Binding a charged helical surface with a nanobody

A helical surface that mixes charged and nonpolar side chains poses a chemical problem: a binder must cover the greasy patches without stranding polar groups away from water. Here that surface belongs to the S-adenosylmethionine decarboxylase proenzyme of a Dehalococcoidia bacterium.

Target sequence: MHLAIDGYGADSAKLSDETLVFRFLDEYPNVIGMTKVAAPQVYSYTGKVPDDWGVSGFVIIAESHISVHTFPDKGYLNIDIFSCNDFDISTSLDDVKAAFGVKGEVKTWTMDRSFDHATPREAYAGMVRERVFLSTARGSGDA

Starting nanobody: EVQLVESGGGLVQAGGSLRLSCVASGITDELDWMAWYRQPPGNERDWVATILARRTYYADSVKGRFTVSRDNAKNTLYLQMNSLEPEDTATYYCWDGGNNIWGQGTLVTVSS

Co-folded model of the target and the binder:
């Protein structure tokens, strides 16, 4: 299951805190019954304009990932929770609100990214189609 | 201004129980995300248990033996530790996620 969350009216101090983002990514796989592959990676970034800055992080889990991007000056964050297992969406929304102090609107999107196939052959074919191709061409762009 | 003070650590025999307390003081509007971590001697700090949005979550190594709870009127987080084993020996830290503040730690030693 893939859950995308946009949170508004979040606490700017929490959104700018690398340690808080790290702890969420470090703990939340256990909350949803997933196994981390490695410790989370978390970075502060500064963009081209003064209010375009925040914290970005992710954790790889055995089946997929969790990512967080914060925009403290906007009081905004987005979170992706991608897991092959199902998890409780309403519980996850409450958890995110509590962790990041989200007081405003919350928008969510859900996708079923699991295999819906009844046989092993069909499941294997679906998994092969969903694999990411390794790119040997370097994308270089002026940005 | 926000401070966390743990207490209740000590020496206990294997199979025994302890109750740790973490008292939050200062500006403590909401304690929606709090956790217990532990650092065994010579090792990294490990997650033990969390309260988040009034739900509790536990590391596999302590599930069924430890219980985290909160008293909002006293701004206190508890860790009830039962069936203690020597591998539970560690300094236990309280963490407040809302303010990203750690307590000083309380030492728990479990003898065999």
């Amino acid at each position: 299951m893939h859950l995308a969350i946009d949170g508004y009216g979040a606490d700017s101090a929490k959104l700018s805190d690398e340690t808080l983002v790290f702890r969420f990514l470090d703990e939340y796989p256990n909350v949803i019954g997933m196994t981390k592959v490695a410790a989370p990676q978390v970075y502060s970034y500064t963009g081209k304009v003064p209010d375009d800055w925040g914290v970005s992080g992710f954790v790889i889990i055995a089946e997929s990932h969790i990512s967080v991007h914060t925009f403290p000056d906007k009081g905004y964050l987005n979170i992706d929770i991608f897991s092959c297992n199902d998890f409780d969406i309403s519980t996850s929304l409450d958890d995110v609100k509590a962790a990041f102090g989200v007081k405003g609107e919350v928008k969510t999107w859900t996708m079923d990214r699991s295999f819906d196939h009844a046989t092993p052959r069909e499941a294997y074919a679906g998994m092969v189609r969903e694999r990411v191709f390794l790119s040997t061409a370097r994308g270089s762009g002026d940005a | 201004e926000v401070q966390l003070v743990e207490s209740g650590g000590g020496l206990v025999q294997a199979g025994g129980s302890l109750r740790l307390s973490c008292v939050a003081s200062g500006i403590t509007d909401e304690l929606d995300w709090m956790a217990w971590y532990r650092q065994p001697p010579g090792n990294e700090r490990d997650w033990v248990a969390t309260i988040l949005a009034r739900r509790t979550y536990y590391a596999d190594s302590v599930k069924g033996r430890f219980t985290v709870s909160r008293d909002n009127a006293k701004n206190t987080l508890y860790l009830q530790m039962n069936s203690l084993e020597p591998e539970d020996t560690a300094t236990y830290y309280c963490w407040d996620g809302g303010n990203n503040i750690w307590g000083q730690g309380t030492l728990v030693t479990v003898s065999s």

Numbering runs sequentially along each chain, not by an antibody scheme. All structures and changes in binding are computed predictions, unconfirmed by experiment.

At the start, binder W33 in CDR1 rests against target L20, R23, F24, E27 and A99. Binder W33, Y37 and T50 hydrogen-bond to target E27, while CDR2 also reaches target V31, T91, D94 and D95. Each trial makes substitutions in the best binder so far, the parent, and is judged against it.

1. Introduced into this binder, Y57N is a predicted setback for binding. In CDR2, asparagine keeps the tyrosine's contact with target V31 and adds N30, but binder R55 loses its hydrogen bond to the target T91 backbone. The small amide may support the loop less well.

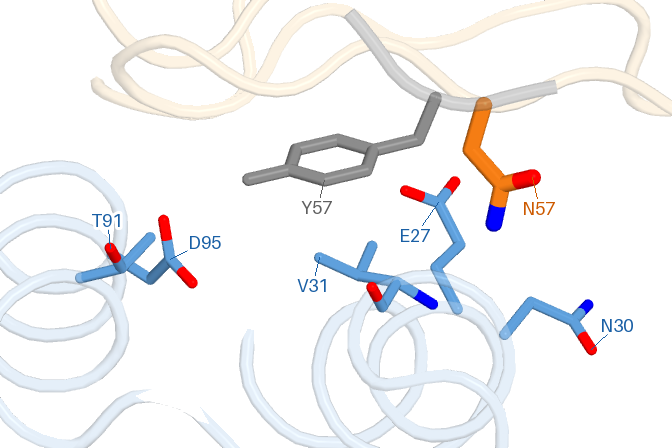
Y57N beside target E27, N30, V31, T91 and D95, with the old side chain gray, the new one orange and target residues blue. Dashes in these pictures mark polar contacts in a single prediction; a bond that most other predictions lack is treated as absent in the text.

2. For the Y57F variant, predicted binding strength shrinks sharply. No reliable pose emerges. Only a hydroxyl is removed, which suggests that this group matters, although the parent's contact with target V31 does not explain why.

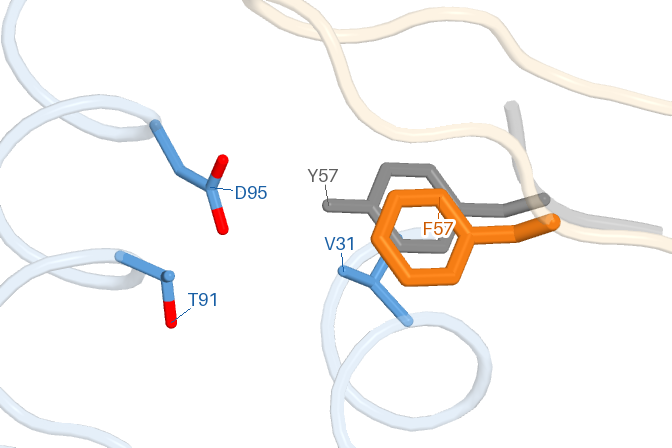
Y57F with target V31, T91 and D95.

3. Compared with the parent, G98H is predicted to bind better. Glycine in CDR3 only grazes target K14. Histidine hydrogen-bonds to that lysine and to the target A98 backbone, touches target A99, and bonds through its own backbone to target R23. It probably fills unused space with suitable polar groups. G98H is carried forward.

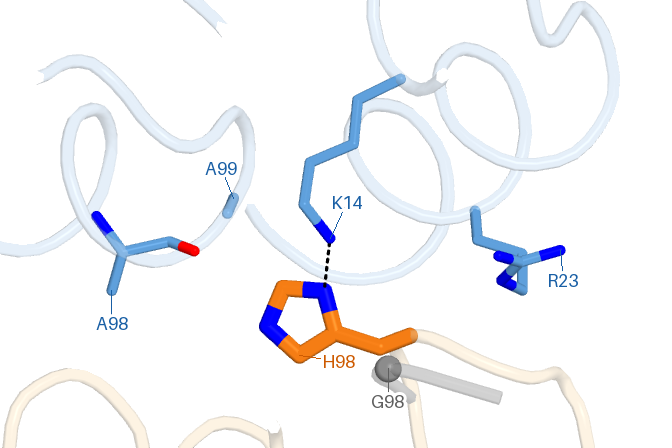
G98H with target K14, R23, A98 and A99, the old binder laid onto the new pose.

4. Once T50L/Y57F is in the sequence, affinity is expected to be much lower. The complex cannot be modelled with confidence. In the parent, T50 hydrogen-bonds to target E27, and Y57 now does so to target D95. Both hydroxyls disappear, but Y57F is damaging alone, so leucine's share is unknown.

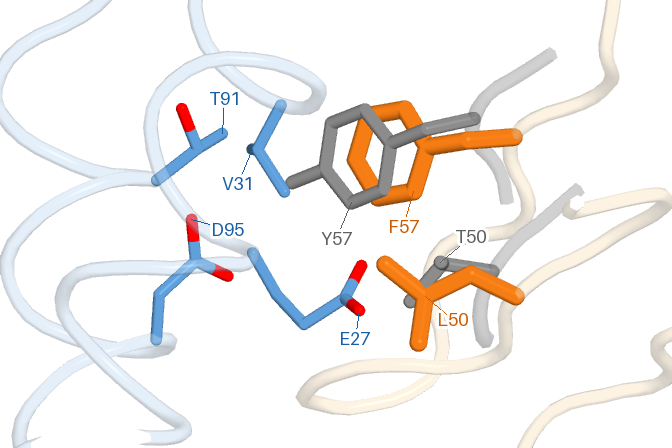
T50L/Y57F with target E27, V31, T91 and D95.

5. In this binder, D32Y/T50V/L52N is a large predicted setback. No dependable pose is found. The substitutions put a bulky ring near target A98, remove the hydroxyl bonded to target E27, and replace a leucine lying against target Y28 and D95 with an amide. Any of these could contribute.

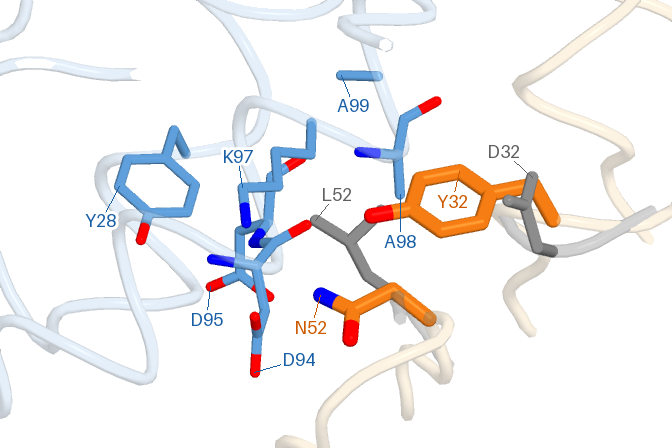
D32Y and L52N with target Y28, D94, D95, K97, A98 and A99, the variant laid onto the parent's pose.

6. For the R55N/T56I variant, computed binding strength grows. In this parent, R55 forms a salt bridge with target D94. Asparagine gives that up, stays against target T91, and hydrogen-bonds to its backbone and to target D95. Binder position 56 has no persistent contact before or after, so the new bonds are a plausible but unisolated cause. Both substitutions are kept.

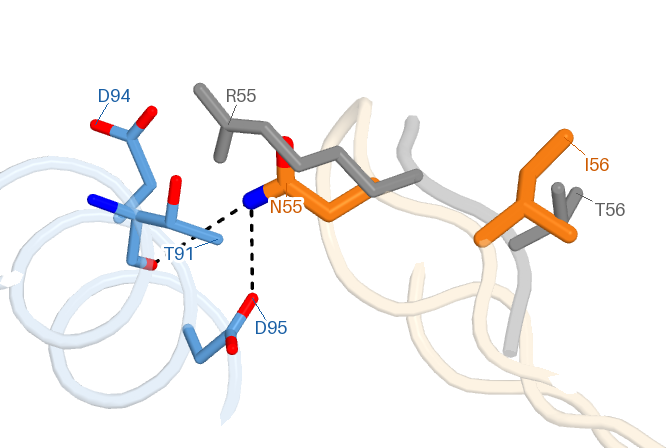
R55N/T56I with target T91, D94 and D95.

7. Set against the parent, A53Y is predicted to bind worse. Alanine in CDR2 sits against target D94, whereas tyrosine loses that contact and only brushes target A98. The ring seems too large for this spot.

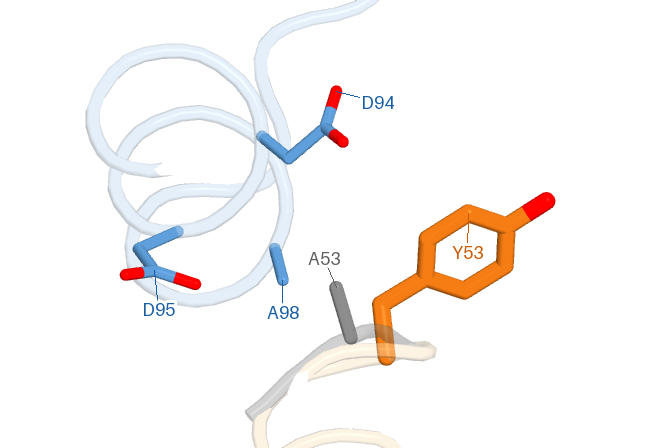
A53Y with target D94, D95 and A98.

8. With A35P/Y57T in the sequence, modelled affinity is lower. Binder position 35 hardly meets target E27 in either form. Threonine at 57 still touches target V31 but loses the contact and hydrogen bond with target D95. Its hydroxyl probably lacks the reach, though proline could also strain the binder's backbone.

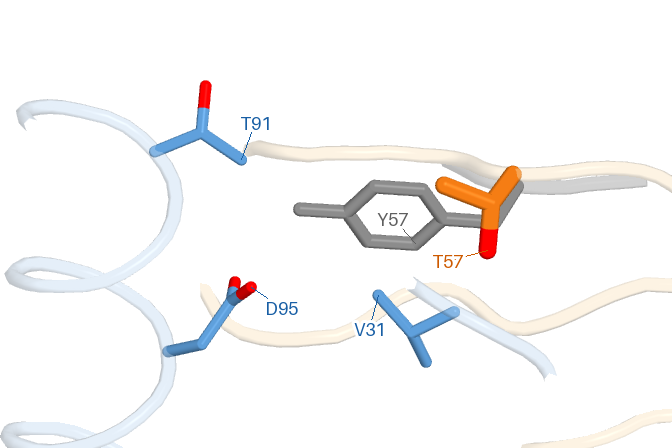
Y57T with target V31, T91 and D95.

9. Introduced together, D32E/T50I/N55H is a predicted improvement. The longer E32 in CDR1 reaches target A98. Binder I50 still lies against target E27 and V31 but cannot hydrogen-bond to the glutamate, a role that framework Y37 picks up. Binder H55 stays on target T91 and bonds to D94 in place of T91 and D95. Nonpolar cover may thus increase while the target's E27 keeps a partner. The effects cannot be separated, and all three substitutions are carried forward.

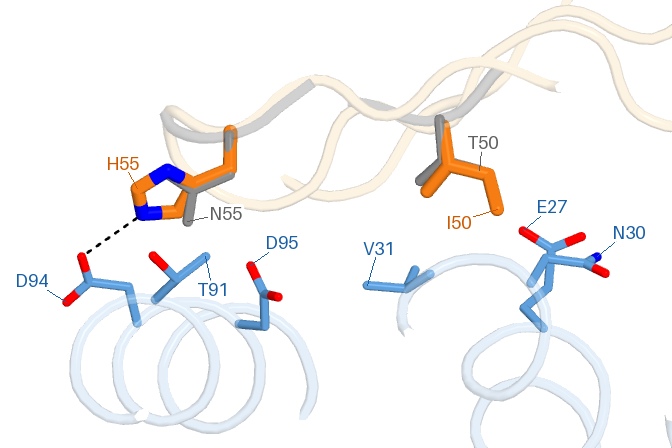
T50I and N55H with target E27, N30, V31, T91, D94 and D95.

10. For the E32L/Y57K variant, predicted binding strength falls steeply. Leucine preserves the contact with target A98. Tyrosine at 57 spans target V31, T91 and D95 and hydrogen-bonds to the last, whereas lysine merely skims target N30, V31 and G33. Despite its charge, it forms no salt bridge with target D95. Losing the tyrosine is the likelier cause, though E32L is not tested alone.

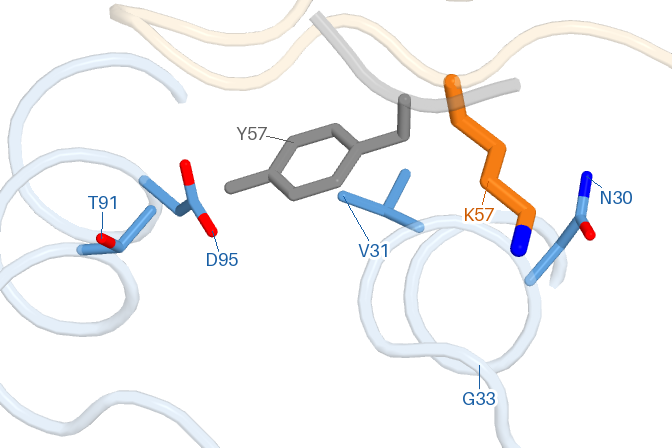
Y57K with target N30, V31, G33, T91 and D95.

11. Relative to the parent, H55L is computed to bind far worse. The variant has no trustworthy pose. Arginine, asparagine and histidine here can each make a polar interaction with target D94 or D95. Leucine cannot, and is probably a poor neighbour for these acids.

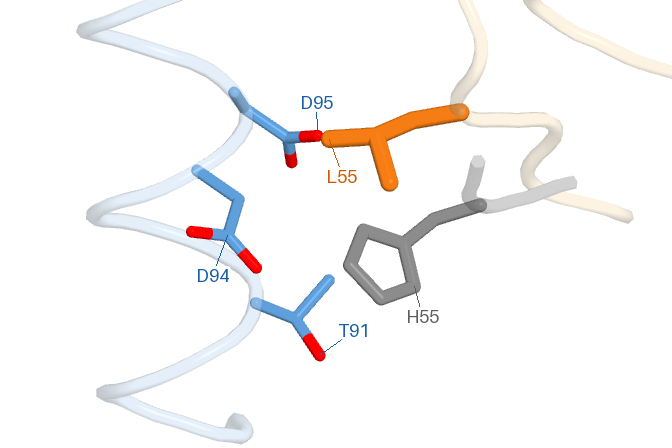
H55L with target T91, D94 and D95.

12. Once I50N is in place, affinity is expected to be much lower. Isoleucine fits against target E27 and V31, while asparagine scarcely reaches either. Although the amide could in principle bond to the glutamate, close nonpolar contact appears to be worth more here.

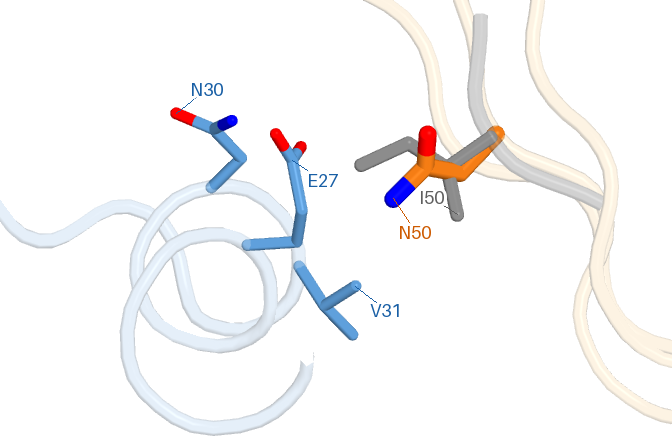
I50N with target E27, N30 and V31.

13. Introduced into this binder, H98D is predicted to be roughly neutral. Aspartate gains a salt bridge with target K14 but gives up hydrogen bonds to target R23, A98 and A99. Elsewhere, binder E32 pairs with target K103. Gains and losses seem to cancel, and the parent keeps H98.

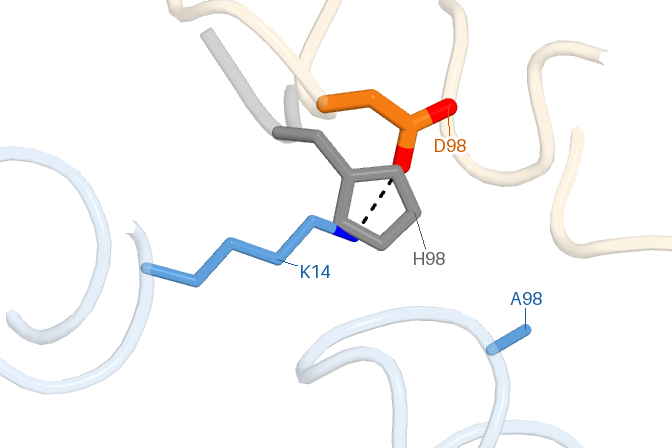
H98D with target K14 and A98, the old binder laid onto the new pose.

14. For the Y57L/N100F variant, modelled binding strength shrinks greatly. No pose is credible enough to read contacts from. Leucine cannot reproduce tyrosine's hydrogen bond to target D95, and phenylalanine adds bulk where N100 in CDR3 meets target R23. Either could be responsible.

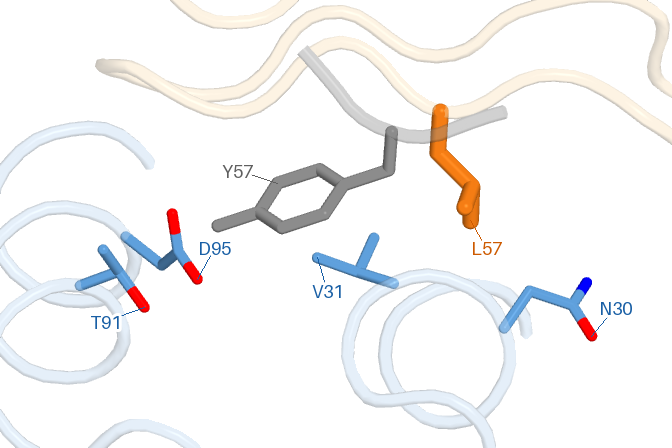
Y57L with target N30, V31, T91 and D95.

15. Against the parent, W33V is predicted to bind far worse. Tryptophan covers target L20, R23, F24 and E27, whereas valine meets only target A98. The pose shifts, and CDR2 loses contacts made by I50, L52 and A53. The broad indole likely anchors the binder's orientation.

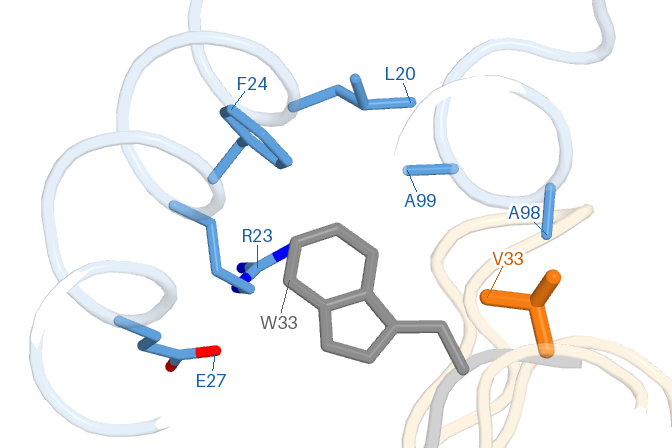
W33V with target L20, R23, F24, E27, A98 and A99.

16. With E30G/L52V/G97L in the sequence, predicted affinity is lower. Glycine at 30 removes a like-charge approach to target D11, but also a salt bridge with target K14. Valine at 52 retains target D95 and loses Y28. Leucine at 97 keeps the backbone bond to target R23 and adds contact with target L20 and R23, while binder W33 slips off target R23 and E27. The losses apparently outweigh the gains, with no single substitution isolated.

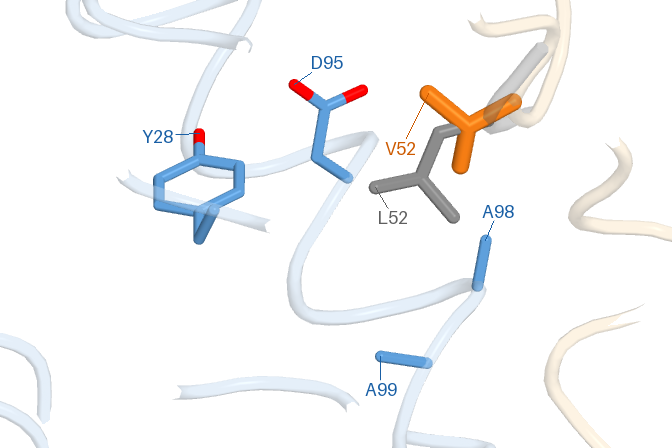
L52V with target Y28, D95, A98 and A99.

The best design comes from trial 9. It carries D32E/T50I/R55H/T56I/G98H, has a confidently modelled interface, and is predicted to bind far better than the starting nanobody.

Final sequence: EVQLVESGGGLVQAGGSLRLSCVASGITDELEWMAWYRQPPGNERDWVAIILARHIYYADSVKGRFTVSRDNAKNTLYLQMNSLEPEDTATYYCWDGHNNIWGQGTLVTVSS

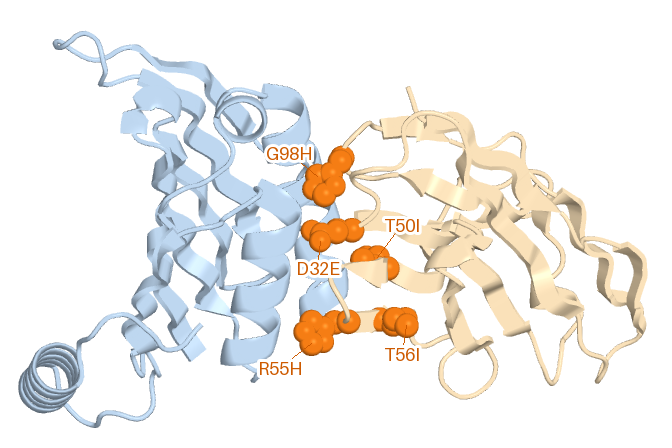
The final complex, with the target pale blue, the binder pale orange and side chains that differ from the start as orange spheres.

Against this target, the predictions favor nonpolar cover combined with partners for the acids. Binder position 33 calls for a broad tryptophan over target L20, R23, F24 and E27. Position 57 calls for tyrosine, which both covers target V31 and hydrogen-bonds to D95; every variant replacing it fares worse. At binder position 50, isoleucine suits target E27 and V31, with framework Y37 supplying the glutamate's hydrogen bond.

Binder position 55 favors a hydrogen-bond donor beside target D94 and D95, and position 98 a polar side chain that reaches target K14, with histidine and aspartate about equal. The predictions argue against shrinking the binder's W33, removing its Y57 hydroxyl, or placing a bulky ring at 53, an amide at 50 or a purely nonpolar side chain at 55.